# A nanobody against the thiamine biosynthesis protein ThiS

The target was the thiamine biosynthesis protein ThiS from Planctomycetota.

Target sequence: MLSLTINGKKREFAAGLIKATLSSLLDELGINHATIVAEVDGEIIKRQDFDETKLSSGQRIELVRFVGGG

Starting nanobody, numbered sequentially rather than by an antibody scheme: QLQLQESGPGLVKPSETLSLTCTVSGGSIRNRRIVWSWIRQPPGKGLEWIGHIYYDGDTDYNPSLENRVTISVDTSKNQFSLKLSSVTAADTAVYYCARITVRSRGYDEYFYRGQGTLVTVSS

In silico complex, binder last:
């Protein structure tokens, strides 16, 4: 069970549904990585680091869309 | 109060390098909670992300442009810049510099961009 607060709302993910990285979370949410800026527990995560940023239960994730789909 | 101003030539010849500067006033460019960005809007199309530069000078670029893009920062002038090499007519667009932040204590907007500058690629 991975429990996160995303944009102020609690979300829970069963073990095995995602790889517990920021990249896999964005994929699960259907979000194009190039359209958002991400912050985890008050730290900006560089887009180049999305694949290597491991998530833990209790973390606060903020996602800001800066460009639209189009 | 925060202001972003794009400056640079409005006309660039094909095969040359497009060069723009964003001057930031009303706030420091070296802020761990801010992502500085270049975006553009070609005529009749949506916004396209060009790249980010972070507080420590590291960069991320749109893969479709990464071979031609350089974004840099000059902290002494509180400016960041875009160079896009080998331009063609497809690079004609309104170019914006932008500040992107997660809304938290003291910030006014998540996404704040300049007024934009048209760059035309033409002989």
């Amino acid at each position: 069970m991975l429990s996160l607060t995303i944009n102020g709302k609690k979300r829970e993910f069963a073990a095995g549904l995602i790889k517990a990285t920021l990249s896999s979370l964005l994929d699960e949410l259907g979000i194009n990585h190039a359209t958002i800026v991400a912050e985890v527990d008050g730290e900006i995560i560089k887009r180049q680091d999305f694949d290597e940023t491991k998530l833990s239960s209790g973390q606060r994730i903020e996602l800001v869309r800066f460009v639209g789909g189009g | 109060q925060l202001q972003l101003q794009e400056s640079g030539p409005g006309l660039v010849k094909p095969s040359e390098t497009l060069s723009l500067t964003c001057t930031v006033s009303g706030g420091s460019i070296r802020n761990r909670r801010i992502v500085w960005s270049w975006i553009r809007q070609p005529p009749g199309k949506g916004l396209e992300w060009i790249g980010h530069i972070y507080y420590d000078g590291d960069t991320d670029y749109n893969p479709s442009l990464e071979n031609r893009v350089t974004i840099s920062v000059d902290t002494s002038k509180n400016q960041f810049s875009l160079k896009l090499s080998s331009v063609t007519a497809a690079d004609t667009a309104v170019y914006y510099c932008a500040r992107i932040t997660v809304r938290s204590r003291g910030y006014d907007e998540y996404f704040y961009r300049g007024q934009g500058t048209l760059v035309t690629v033409s002989s």

Nothing was tested at the bench, so all structures and effects on binding are computed predictions.

## CDR2 and the neighbouring loops

The first mutant, R33L/D60T/T101V/Y110V, ranked far worse than the starting nanobody, which remained the baseline. In CDR2, D60 had hydrogen-bonded to the backbone of target R47 and Q48, while Y110 in CDR3 had rested against target V64. R33 and T101 had made only glancing contacts. The mutant could not be placed reliably on ThiS, so its new contacts were unknown.

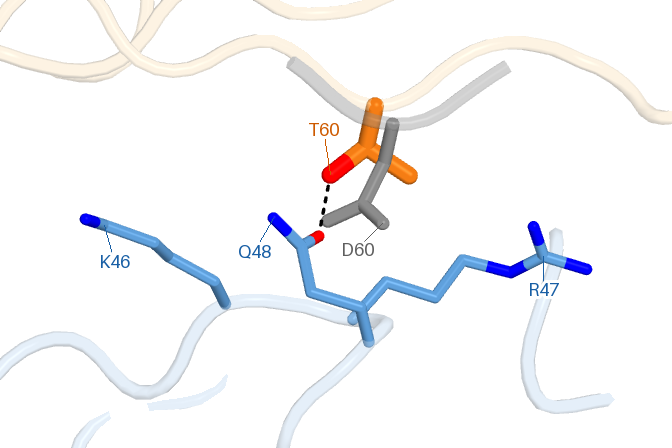
D60T beside target K46, R47 and Q48, with the old side chain gray, the new one orange and target residues blue. These views use one predicted model apiece and draw its polar contacts as dashes; the description keeps to bonds found in a majority of the models.

R33Y/Y54Q was predicted to diminish binding sharply. The CDR2 residue Y54 had lain against target I44 and K46 and hydrogen-bonded to the backbone of target R47. Glutamine may have been a poor replacement for that broad ring, but no dependable complex emerged, and the CDR1 substitution at 33 could also have mattered.

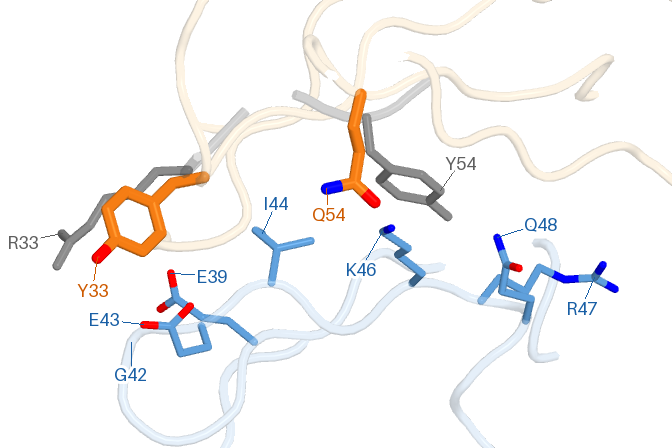
Y54Q and R33Y laid onto the earlier pose, near target G42, I44, K46 and R47.

H52M/D56S/D60T/F111Y also ranked far below the baseline. It removed the salt bridge from D56 to target K46 and the carboxylate of D60, and altered H52 and F111, both of which had touched target F66. Its position was uncertain, although stripping two acids from a loop facing lysine and arginine was a plausible cost.

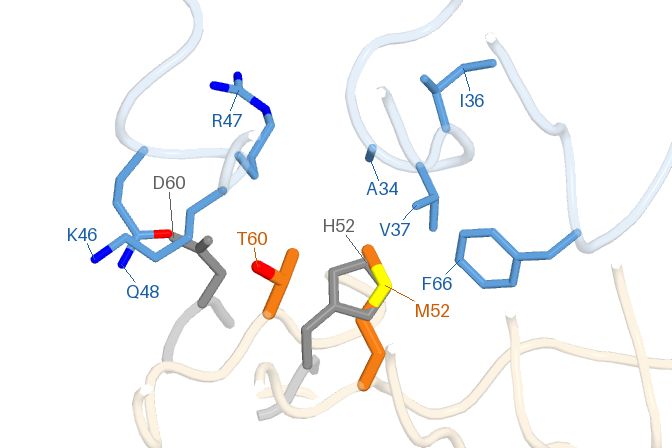
D60T and H52M with target V37, K46, R47, Q48 and F66.

For D60S/I100L/Y110F/F111D, a large reduction in affinity was expected. In CDR3, I100, Y110 and F111 had together covered the hydrophobic patch of target V37, V64 and F66. All three changed along with the hydrogen-bonding D60, and without a trustworthy structure the loss could not be assigned to any one.

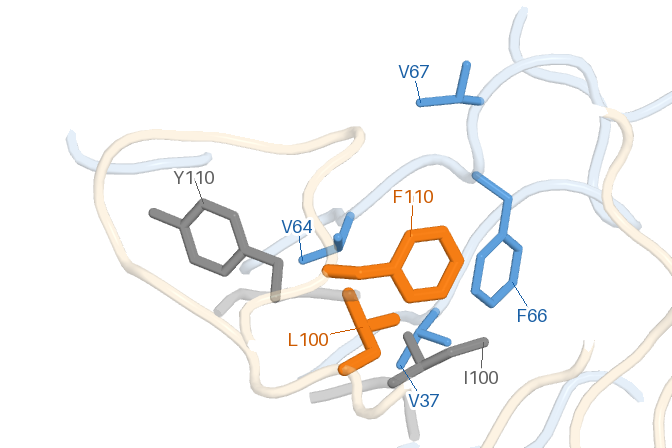
I100L and Y110F near target V37, V64, F66 and V67.

R33Q/V35P/Y54D/D60R ranked much worse. V35 in CDR1 had sat against target V37 and I44, with the Y54 ring also covering that isoleucine. No convincing arrangement was found, but disturbing this packing and putting a positive charge at 60, beside target R47, could both have hurt.

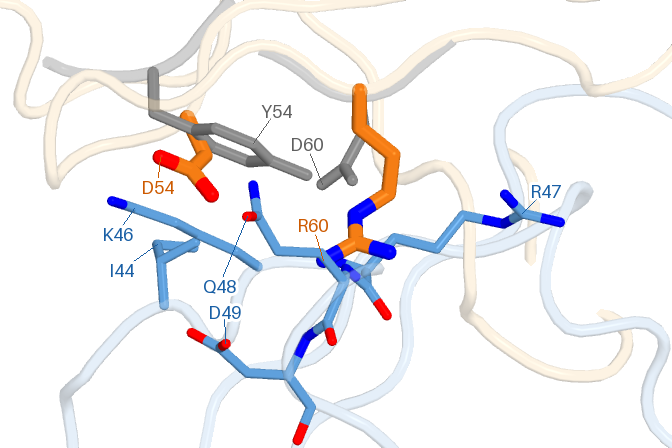
D60R and Y54D superimposed on the earlier pose, with target I44, K46, R47 and Q48.

## CDR3 and the target's strands

T101N/V102P/E109G/F111T was predicted to boost binding and became the baseline. V102 had contacted target E39, E62 and V64; proline kept E39 and V64 and exchanged E62 for I44. The neighbouring R103 came to lie against target E39. T111 still touched target F66, while N101 and G109 had no persistent partner. The loop may have settled into a more suitable shape, though no single substitution could be credited.

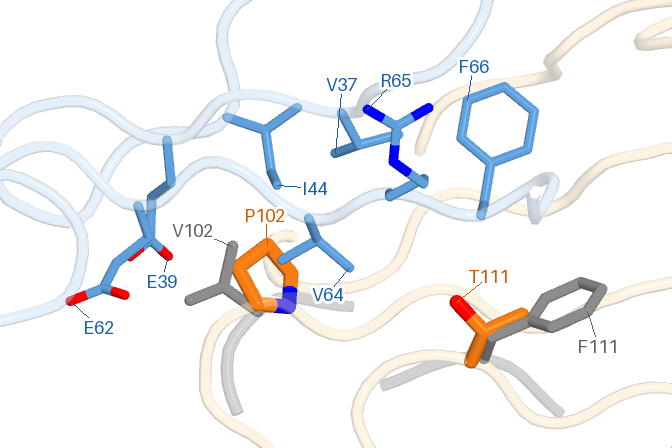
V102P and F111T among target E39, I44, E62, V64 and F66.

Against this new baseline, T59N/P102I ranked far worse. The backbone hydrogen bond from T59 to target Q48 dwindled to a faint contact. I102 retained proline's partners and added target V37, but packing was lost between R103 and target E39 and between Y110 and target V64. The extra hydrophobic contact may have come at the expense of the loop's fit.

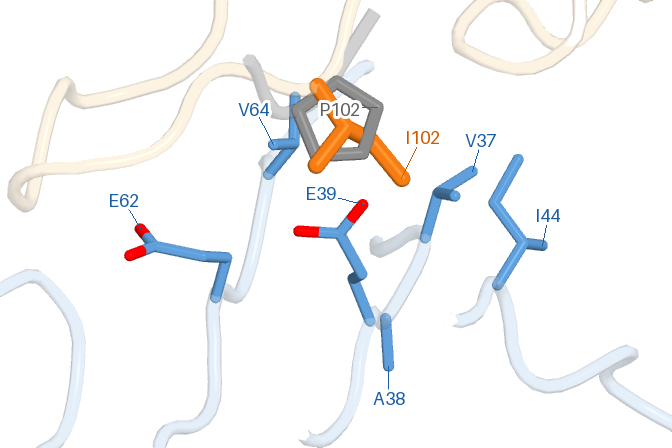
P102I with target V37, E39, I44 and V64.

R32K/D56N/D58G/P102E was expected to reduce affinity greatly. D56 and D58 had both formed salt bridges with target K46, and R32 in CDR1 had formed one with target E43. The mutant had no well-defined binding mode. Removing the lysine's acidic partners while introducing an acid near target E39 probably spoiled the charge match in both places.

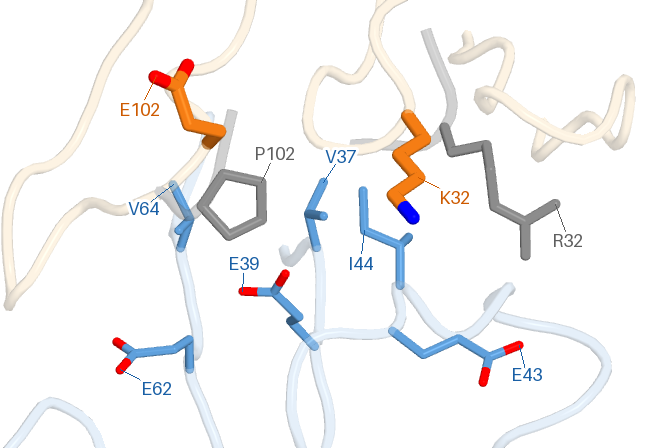
P102E and R32K near target E39, E43, I44 and V64.

## Around target K46, R47 and Q48

A steep fall in predicted binding followed R33S/Y54D/T59R/D60Y. In this baseline R33 had formed a salt bridge with target E39, while Y54, T59 and D60 had supplied hydrogen bonds to target R47 and Q48 in a helix. With all of these residues replaced and the complex poorly defined, their contributions could not be separated.

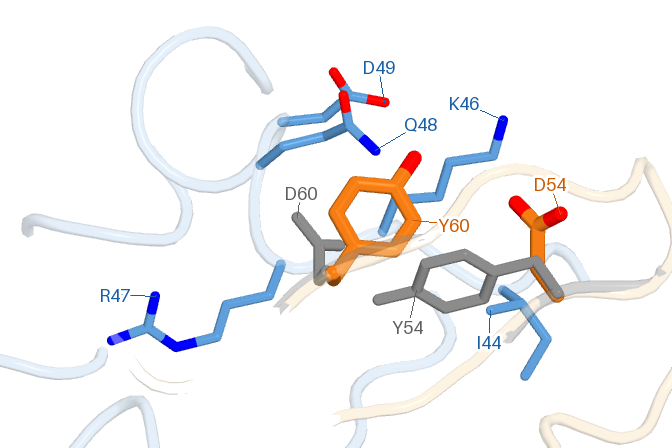
D60Y and Y54D laid onto the earlier pose, beside target I44, K46, R47 and Q48.

T59N/D60K ranked far worse as well. Both original residues had hydrogen-bonded to target Q48, and D60 also to the backbone of target R47. The mutant could not be positioned with confidence, but a lysine side chain cannot accept hydrogen bonds as a carboxylate does, and the target's arginine may have repelled it.

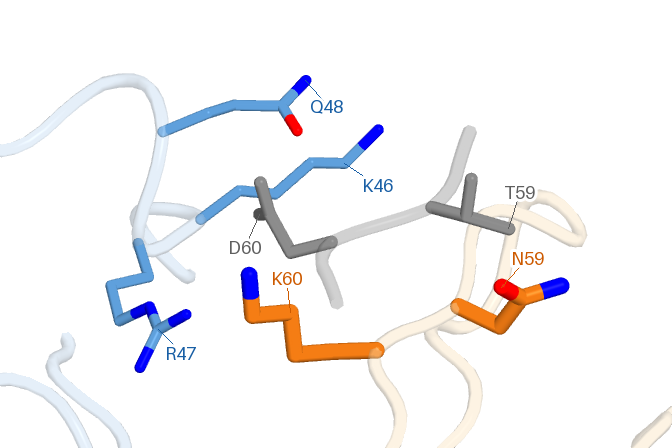
D60K and T59N facing target K46, R47 and Q48.

D60E/T111D was expected to enhance affinity, and both substitutions were carried forward. E60 gave up target Q48 but kept the hydrogen bond to the backbone of target R47 and added a salt bridge to its side chain, presumably through its longer reach. D111 lost threonine's contact with target F66. In the framework, I39 also left that phenylalanine, and W49 shifted from target A34 and R47 to G68 and G69, forming a backbone hydrogen bond with G68. The gain therefore need not have come from the salt bridge alone.

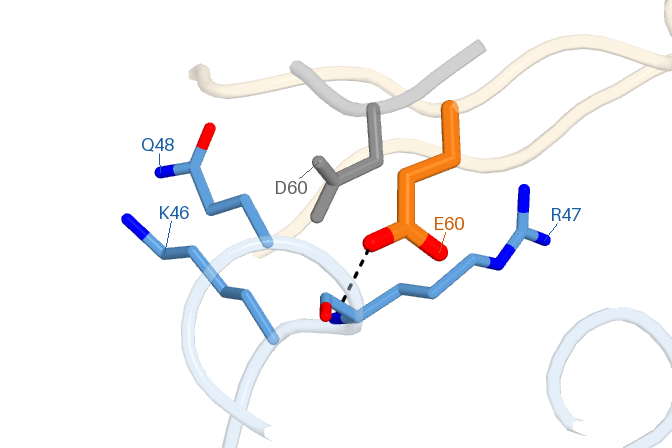
D60E alongside target K46, R47 and Q48.

## The hydrophobic patch and its acidic edge

E60W/P102F ranked worse than the updated baseline. W60 spread over target A34, I36, V37, R47 and F66, and F102 added target V37, A38 and E62 to proline's contacts. However, the polar bonds from E60 to target R47 disappeared, as did the salt bridge from R103 to target E39. Broader packing apparently did not compensate for them.

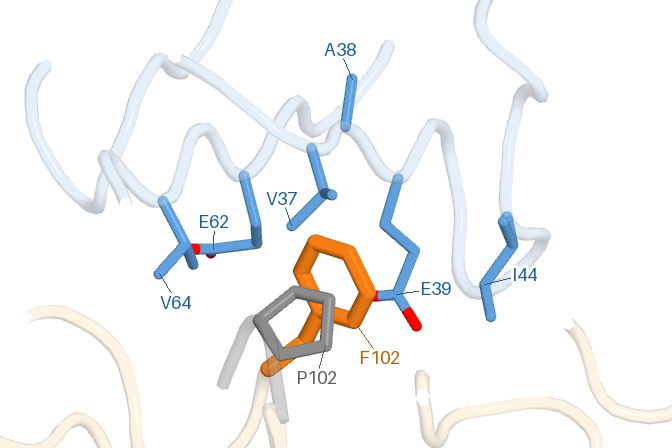
P102F among target V37, A38, E39, I44, E62 and V64.

P102A/Y110F was predicted to diminish binding severely. Alanine reached only target E39, letting go of I44 and V64, and R103 moved its packing from target E39 to E62. F110 still touched target V67 but lost tyrosine's hydrogen bond to that residue's backbone and its contact with target F66. Either small truncation could have accounted for much of the loss.

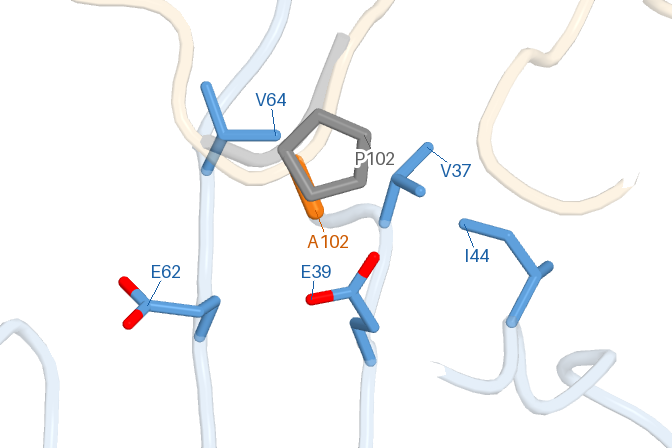
P102A near target E39, I44, E62 and V64.

With H52L/R105I, affinity was expected to fall. L52 contacted target F66 as histidine had. In CDR3, R105 had lain against target N7 and formed a salt bridge with target E62, whereas isoleucine found no lasting partner. That pointed to the missing arginine as the likelier cause, although it was not tested alone.

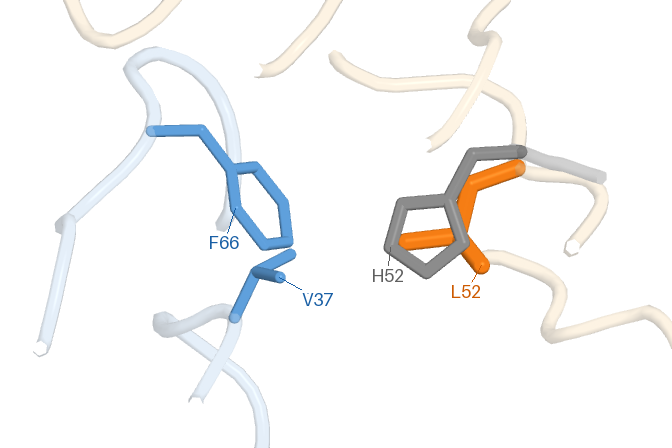
H52L beside target V37 and F66.

R33A/H52D/Y54N/R103D ranked far below the baseline. R103 had paired with target E39, so aspartate would have set like charges together. The rings of H52 and Y54, which had covered target F66, I44 and K46, gave way to small polar groups, and R33 lost a side chain that had only grazed ThiS. These were possible causes only, since no reliable complex was obtained.

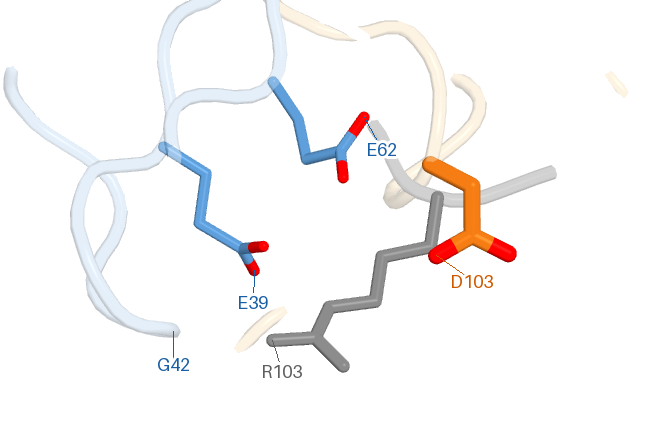
R103D superimposed on the earlier pose, with target E39, G42 and E62.

## Along target V64, R65 and F66

N101S/R103S/Y107E/G109H was predicted to diminish binding. H109 made a backbone-to-backbone hydrogen bond with target R65, and the unchanged D108 gained a salt bridge to the same arginine. E107 brushed target V64, and position 101 still had no stable contact. Serine, however, abolished the salt bridge from 103 to target E39, and framework L47 and W49 lost contacts with target V67 and G68, respectively. These losses seem to have outweighed the gains.

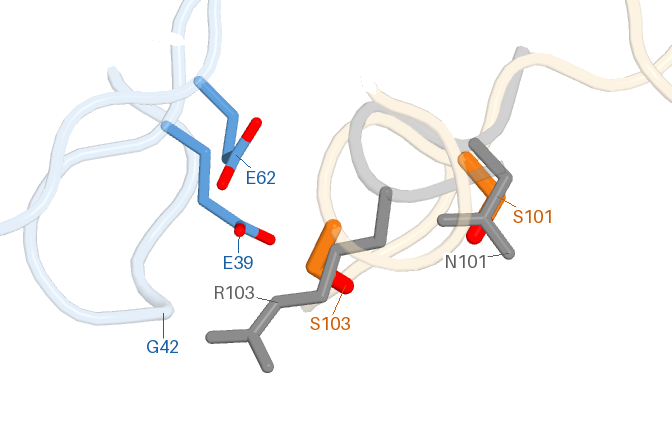
R103S and N101S near target E39, G42 and E62.

I100L/Y107E ranked better and became the baseline. Leucine kept isoleucine's contacts with target V37 and F66 and added V64, perhaps because its different branching suited the patch. E107 lightly touched target R65, where tyrosine had had no steady partner. G109 gained a backbone hydrogen bond with that arginine and R103 reached target E62, while W49 released target G68 and G69. I100L and Y107E had each appeared in a poorer mutant, showing how accompanying substitutions can mislead.

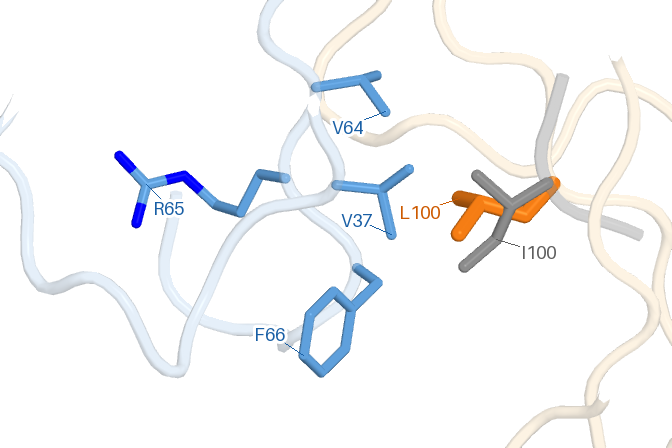
I100L with target V37, V64, R65 and F66.

R33K/Y54E/D58Q/L100H was expected to reduce affinity markedly. R33 and D58 had formed salt bridges with target E39 and K46, respectively, and Y54 had covered target I44 and K46. A polar histidine probably suited the hydrophobic site of L100 poorly, but the mutant's placement was too uncertain to tell, and the baseline stood.

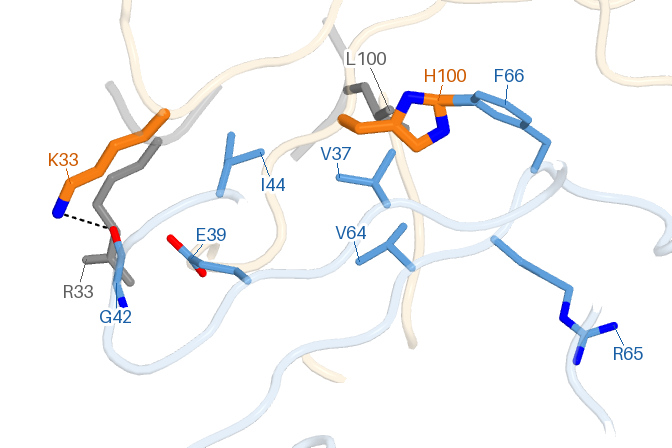
L100H and R33K among target V37, E39, I44, V64 and F66.

## The whole interface

The best design carried D60E/I100L/T101N/V102P/Y107E/E109G/F111D. It ranked far better than the starting nanobody, and its interface was predicted with confidence.

Final sequence: QLQLQESGPGLVKPSETLSLTCTVSGGSIRNRRIVWSWIRQPPGKGLEWIGHIYYDGDTEYNPSLENRVTISVDTSKNQFSLKLSSVTAADTAVYYCARLNPRSRGEDGYDYRGQGTLVTVSS

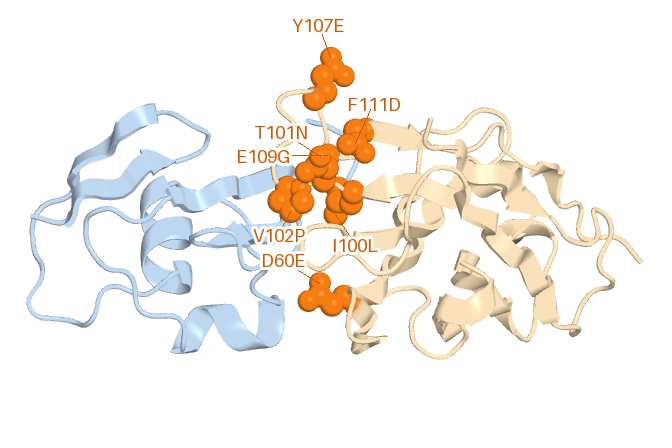
The whole final complex, with ThiS pale blue, the nanobody pale orange and side chains that differ from the start as orange spheres.

The predictions favored a hydrophobic centre flanked by complementary charges. Leucine at binder position 100 covered target V37, V64 and F66, and the rings of binder W49, H52 and Y110 gathered around that phenylalanine. Binder Y54 and P102 covered target I44, while G109 and Y110 hydrogen-bonded to the backbone of target R65 and F66.

On one flank, the favored binder presented acids: D56 and D58 to target K46, and E60 to target R47, where only the backbone hydrogen bond persisted in the final model. On the other it presented arginines: R33 and R103 to target E39, and R105 to target E62 and the backbone of N7.

The predictions argued against removing or reversing these charges, replacing Y54 with a smaller polar residue, or exchanging P102, even for a side chain that touched more of ThiS. Because every mutant combined substitutions, these preferences remain inferences about individual positions.